Interviewer: The target is a protein-serine/threonine phosphatase from Mesangiospermae.

Target sequence: MSVYVLQGCTATALLIWFDQNKDCFAQCANLGDSACIMNVDGKPIAMTEDHRVVSTTERARIAKLGNPLKDGESRICGLNLCRMLGDKFLKEQDPRFSKEPYVSPVVQISKSCSAFALIASDGLWDVITAKKAAQLVLDYKERNMGQEISADGVADHVLSEARNLRTKDNTSVIFLDFDAMRMGR

Starting nanobody, numbered sequentially along the chain: QVQLQESGGGLVQAGGSLRLSCAASGSVLEIIIAGWYRQAPGKQRELLASITLLLYRMYADSVKDRFTISRDNAKNTVYLQINSLKPEDTAVYYCNSNILLRSGPLEEYWGQGTQVTVSS

The predicted pose of the binder on its target:
């Protein structure tokens, strides 16, 4: 059984494995505000949840605890995240903080599908939508058809577009090409 | 360096049950994915079940109603509960684990196997 772990950007991990029939499976876990998207035959798949205080899912989770956040509240105890590793003291003092990661459903990627994944810090996602990021990848691959395309080259392309949009310096991007991985690249 | 040791095999009557264990020892940081395989004489090795560190389980169709995979991360041990055993389940059972070593690499390991024999 071939197994790959792609861990990048604080608290996001993508697990990839193959069965006996060489079918590929992926599952992601995250804690924080970095994100992973996948694209399988052109279909976007969100593999993470946003754990910022402003996110709809976190505001809904906190509301079920009985003390909902007010509109406009973007921080709890000075923090813009409500799920994170560490900081045990805050979690003991305030039940709105969580160490429970989000775990995605498993995505099966059949042998006939073309697929990729992007893992990036919030610096990317603050300036580029998941849809636009996927399109940047697809456009880059099309323009460079017939050439050797490295994962680092694609990641650098996506990162340079984020920097052209004046995102923060502390931005990271990881790209995985499932097609190249299947061929031992 | 990591070693996988299977245990819990043996002779059992049809309809019986066994619990197989696979303990990993050595420089284990984390078992990322573990699986159980079996091989009968003259047959190809068959993947029966797998479990990820996120507790996602997969089973071969031939066993998914009778076999259950589980893990105990504190003990670095993976289990296969095998119920309602049939004579055709007779085989050597192997554990396989993809293990993240404390030194950093992700490496694949195989146990030596444990014999399961199911009598009529």
């Amino acid at each position: 059984m071939s197994v790959y772990v792609l861990q990048g950007c604080t608290a996001t991990a993508l697990l990839i494995w193959f069965d006996q029939n060489k079918d590929c499976f992926a599952q992601c876990a995250n804690l924080g505000d970095s994100a992973c998207i996948m694209n399988v035959d052109g279909k976007p798949i969100a593999m993470t949840e946003d754990h910022r205080v402003v996110s709809t899912t976190e505001r809904a989770r906190i509301a079920k605890l009985g003390n909902p956040l007010k509109d406009g509240e973007s921080r709890i105890c000075g923090l813009n995240l409500c799920r994170m590793l560490g900081d045990k003291f805050l979690k003991e003092q305030d039940p709105r903080f969580s160490k429970e990661p989000y775990v995605s459903p498993v995505v099966q990627i059949s042998k006939s599908c073309s697929a990729f994944a992007l893992i990036a810090s919030d610096g990317l996602w603050d300036v580029i939508t998941a849809k636009k990021a996927a399109q940047l990848v697809l456009d880059y691959k099309e323009r460079n058809m017939g050439q050797e395309i490295s994962a680092d080259g694609v990641a650098d392309h996506v990162l340079s577009e984020a920097r052209n949009l004046r995102t923060k310096d502390n931005t990271s991007v990881i790209f995985l090409d499932f097609d190249a991985m299947r061929m031992g690249r | 360096q990591v070693q996988l040791q299977e245990s819990g095999g043996g002779l059992v009557q049809a309809g019986g049950s066994l619990r197989l264990s696979c303990a990993a020892s050595g420089s284990v940081l984390e078992i990322i994915i573990a699986g159980w395989y079996r091989q009968a004489p003259g047959k190809q090795r068959e993947l029966l079940a797998s479990i990820t560190l996120l507790l996602y389980r997969m089973y071969a169709d031939s066993v998914k109603d009778r076999f259950t995979i589980s893990r105990d991360n504190a003990k670095n041990t993976v289990y296969l509960q095998i119920n309602s055993l049939k004579p055709e389940d007779t085989a050597v059972y192997y554990c396989n684990s993809n293990i993240l070593l404390r030194s950093g690499p992700l490496e694949e390991y195989w146990g030596q196997g444990t014999q399961v024999t199911v009598s009529s």

Designer: All structures and changes in binding here are computed, not measured.

Interviewer: What does the binder variant I32L/S50N do?

Designer: In CDR1, I32 rests against target V5, while S50 in CDR2 only grazes target M1. The pair is predicted to destabilize the complex. No reliable pose emerges, and either mutation could be responsible.

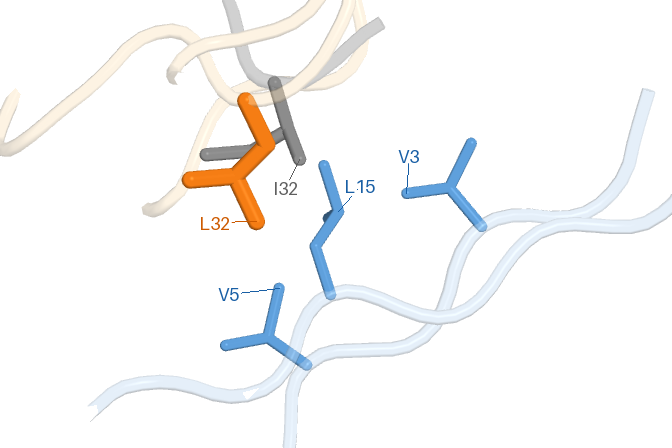
I32L near target V3, V5 and L15, with the old side chain gray, the new one orange and target residues blue. These views use one predicted model apiece and draw its polar contacts as dashes; the discussion ignores those that don't recur across predictions.

Interviewer: And I32Y/M58T?

Designer: Besides I32, this changes M58 in CDR2, which lies against target W17 and F25. This variant is predicted to destabilize the complex. Its placement is uncertain, but threonine may be too short to reach those rings.

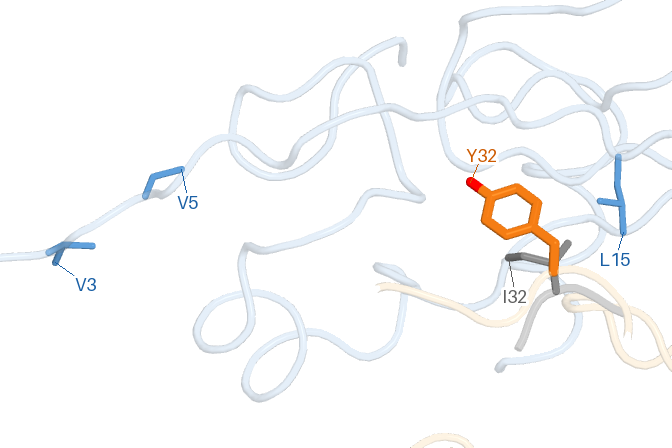
I32Y beside target V3, V5 and L15.

Interviewer: What about I32V/I33R?

Designer: Isoleucine 32 touches target V5, and its neighbor I33 covers target M1, V3, L15 and W17. These mutations are predicted to destabilize the complex. There is no dependable pose, though burying arginine's charge in that greasy patch would plausibly be costly.

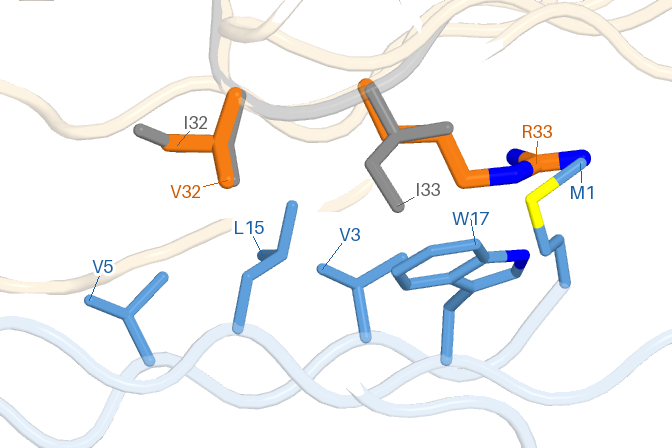
I32V/I33R laid onto the earlier design's pose, with target M1, V3, V5, L15 and W17.

Interviewer: What happens with I32Y alone?

Designer: It replaces just the side chain touching target V5, and is predicted to destabilize the complex. Tyrosine is therefore unfavorable without M58T. The ring may be too bulky, although the pose is too uncertain to tell.

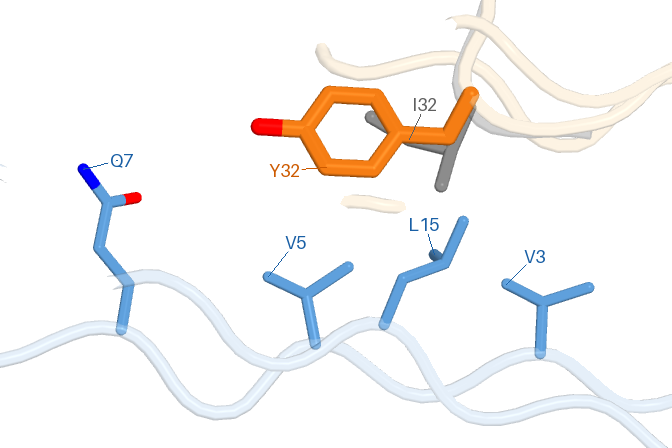
I32Y among target V3, V5, Q7 and L15.

Interviewer: How does Y56V/N98Y fare?

Designer: Y56 in CDR2 leans on target W17 and V106. N98 in CDR3 touches target V3 and hydrogen-bonds to the backbone of M1. Changing both is predicted to destabilize the complex. No clear arrangement results; losing the ring at 56 or adding one at 98 could be the cause.

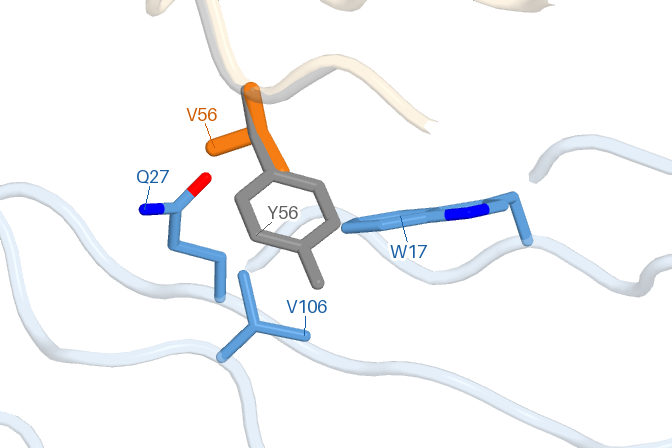
Y56V overlaid on the earlier design's pose, with target W17, Q27 and V106.

Interviewer: And I33M/L54F?

Designer: I33 sits on the hydrophobic patch around target W17, and L54 in CDR2 meets target Q27, A29 and V103. Together the mutations are predicted to stabilize the complex, so this becomes the baseline. M33 keeps M1, V3 and W17 but loses L15, while F54 retains leucine's partners. Binder S50 now packs against M1, and T52 hydrogen-bonds to Q27. A flexible methionine and a broader ring may seat the loops better, but neither earns separate credit.

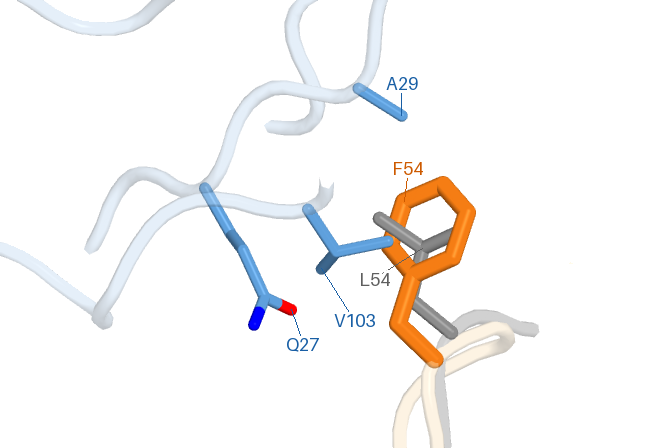
L54F against target Q27, A29 and V103.

Interviewer: What does F54W/N98I do?

Designer: F54 contacts target Q27, A29 and V103, and N98 contacts V3 and the M1 backbone. Predicted stability is essentially unchanged, so the baseline stays. W54 additionally reaches target A13, L15 and C28. I98 keeps V3 but loses the hydrogen bond, and binder S50 and E108 also let go of M1. Gains and losses may cancel.

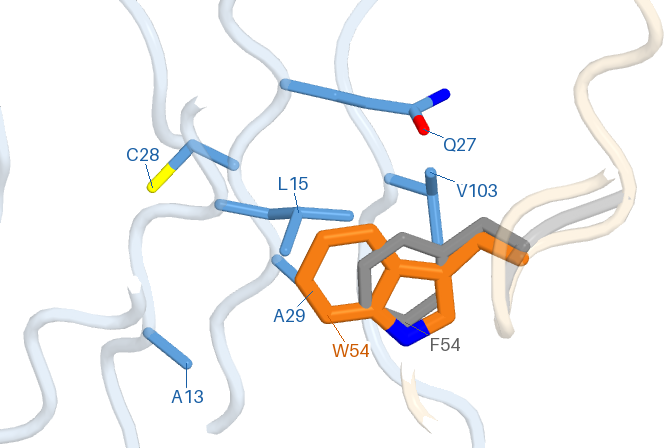
F54W with target A13, L15, Q27, C28, A29 and V103.

Interviewer: What about M33S/Y56L?

Designer: Both original residues touch target W17, with M33 also on M1 and V3, and Y56 on V106. The variant is predicted to destabilize the complex severely. It has no trustworthy pose, but shrinking both side chains probably strips much of the packing around W17.

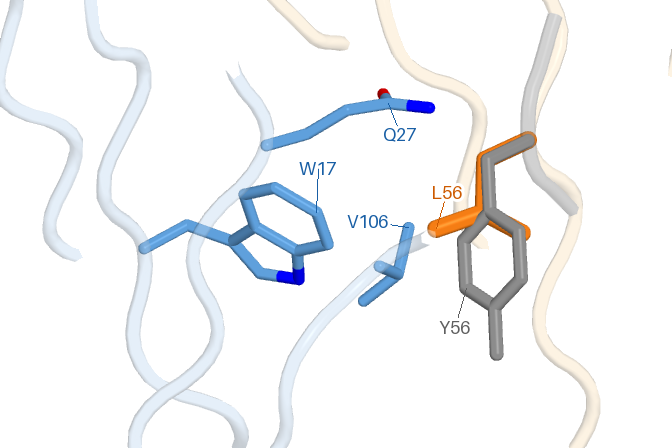
Y56L placed on the earlier design's pose, near target W17, Q27 and V106.

Interviewer: And N98V/L106V, both in CDR3?

Designer: N98 bonds to the target's M1 backbone and touches V3, while L106 lies against V5 in this baseline. The two valines are predicted to destabilize the complex. The geometry is unresolved, though valine offers neither asparagine's hydrogen bond nor leucine's reach.

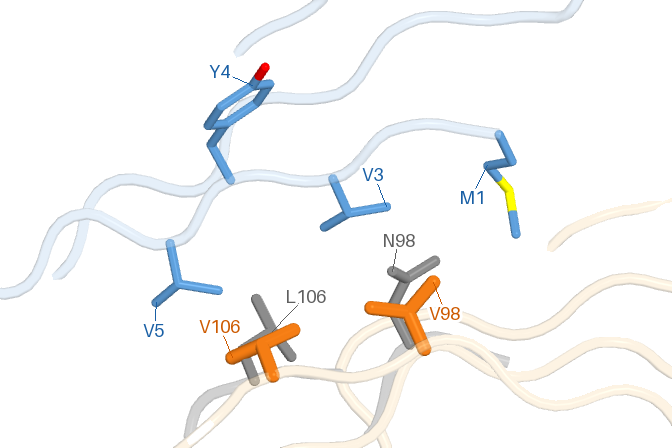
N98V/L106V beside target M1, V3, Y4 and V5.

Interviewer: How about T52E/E108W?

Designer: T52 in CDR2 touches target L15 and W17 and bonds to Q27. E108 in CDR3 bonds to the M1 backbone. Replacing them is predicted to destabilize the complex greatly. Without a credible pose, I can only suspect the charge beside hydrophobic residues, or the bulky ring displacing a polar contact.

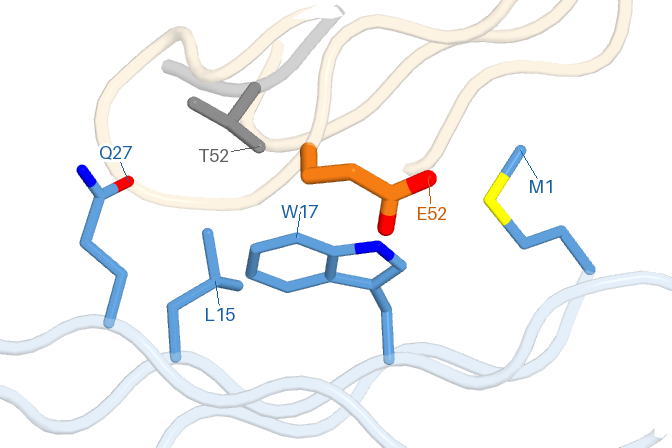
T52E superimposed on the earlier design's pose, with target M1, L15, W17 and Q27.

Interviewer: What does F54Y/N98I give?

Designer: Again, F54 starts on target Q27, A29 and V103, and N98 on M1 and V3. This combination is predicted to destabilize the complex sharply, with no convincing pose. It differs from the neutral F54W/N98I only at 54, so tryptophan is favored over tyrosine in that setting. Perhaps the hydroxyl finds no partner on a mostly nonpolar surface.

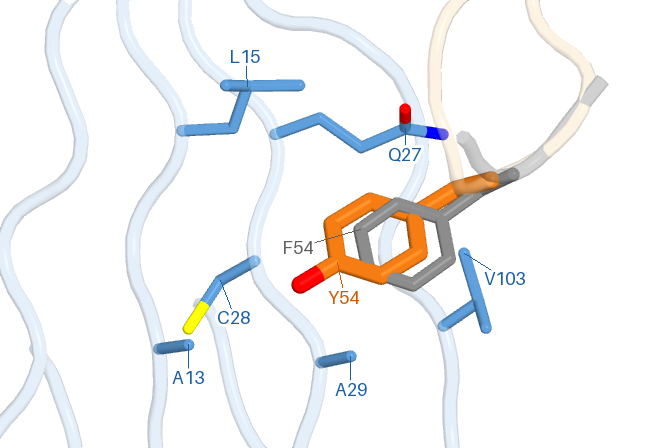
F54Y near target A13, L15, Q27, C28, A29 and V103.

Interviewer: And M58L/N98Y?

Designer: M58 covers target W17 and F25, and N98 holds M1 and V3. The swap is predicted to destabilize the complex substantially, leaving the binder's position uncertain. Both variants containing N98Y lose ground, which suggests crowding, but each carries another mutation.

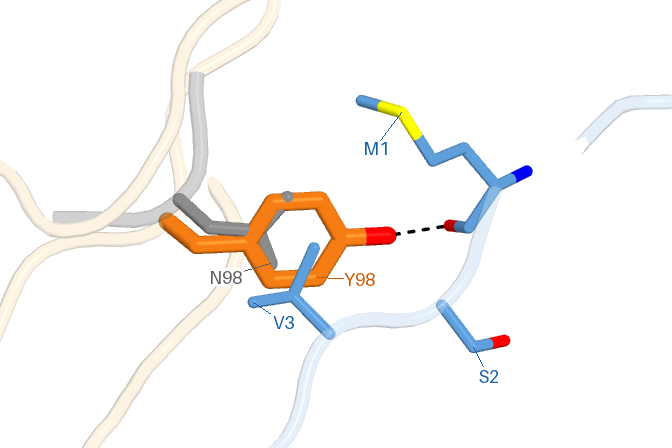
N98Y beside target M1, S2 and V3.

Interviewer: What happens with S50Y?

Designer: The small S50 touches only target M1. This mutation is predicted to stabilize the complex and is carried into the baseline. Y50 keeps M1, and both packs against and hydrogen-bonds to W17. Binder F54 gains target L15 and C28, while M58 loses W17 and framework L47 loses Q20. Tyrosine probably fills space that serine leaves empty, outweighing those losses.

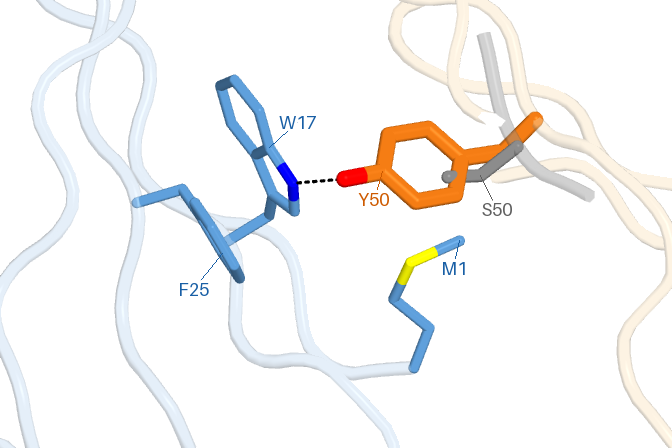
S50Y with target M1, W17 and F25.

Interviewer: And T52N/F54W?

Designer: T52 now touches target L15 and W17, with no bond to Q27. F54 spans L15, Q27, C28, A29 and V103. The pair is predicted to stabilize the complex, giving a new baseline. N52 gives up W17, keeps L15 and hydrogen-bonds to Q27. W54 has the same partners as phenylalanine, and binder I32 gains L15. The restored bond and larger ring may both help, but their effects are not separated.

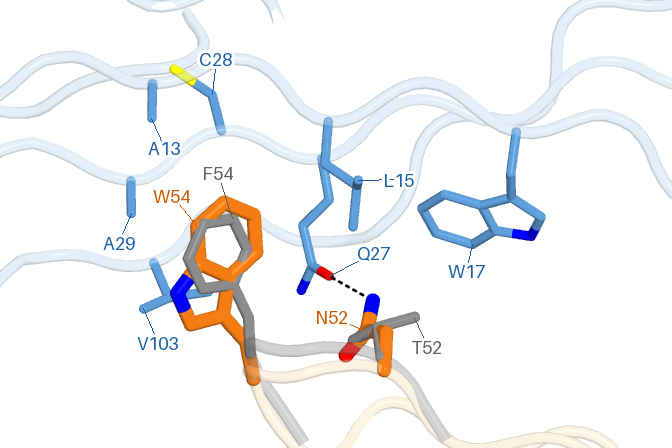
T52N/F54W among target A13, L15, W17, Q27, C28, A29 and V103.

Interviewer: What about Y50N/Y56N?

Designer: Both tyrosines flank target W17, with Y50 also on M1 and Y56 on V106. The variant is predicted to destabilize the complex. N50 merely brushes M1, and N56 keeps only V106. Neither reaches W17, which likely explains the loss.

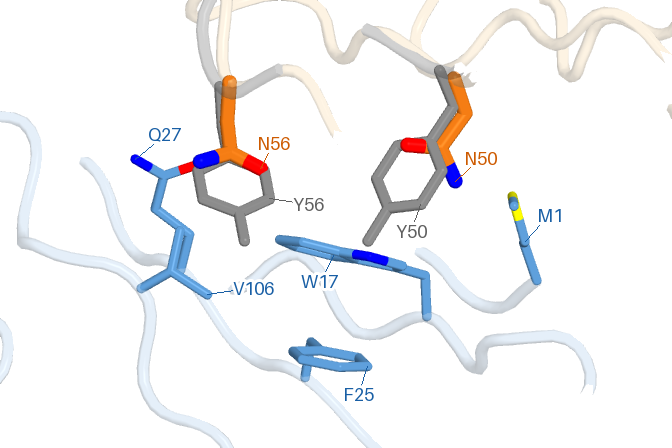
Y50N/Y56N near target M1, W17, F25, Q27 and V106.

Interviewer: Which design comes out best?

Designer: The one carrying I33M/S50Y/T52N/L54W. It is predicted to form a far more stable complex than the starting nanobody, though its modelled interface is only moderately certain.

Its sequence is: QVQLQESGGGLVQAGGSLRLSCAASGSVLEIIMAGWYRQAPGKQRELLAYINLWLYRMYADSVKDRFTISRDNAKNTVYLQINSLKPEDTAVYYCNSNILLRSGPLEEYWGQGTQVTVSS

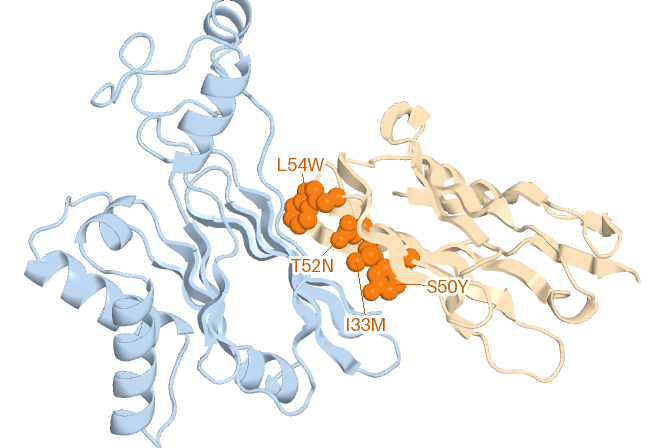
The final complex, with the target pale blue, the binder pale orange and side chains differing from the start as orange spheres.

Interviewer: What does this target want from a binder?

Designer: The predictions favor covering its largely hydrophobic strands, mainly with CDR2. Target W17 is best surrounded by methionine at binder position 33 and tyrosines at 50 and 56, with Y50 adding a hydrogen bond. Position 54 suits tryptophan or phenylalanine over target A29 and V103, and 52 suits a small, neutral polar residue that can bond to Q27. Binder I32, N98 and L106 complete the packing on target L15 and V3.

They disfavor tyrosine at 32 and, at least alongside N98I, at 54. Less certainly, because those mutations come in pairs, they argue against charges at 33 or 52, a bulky ring at 98, and smaller side chains around target W17.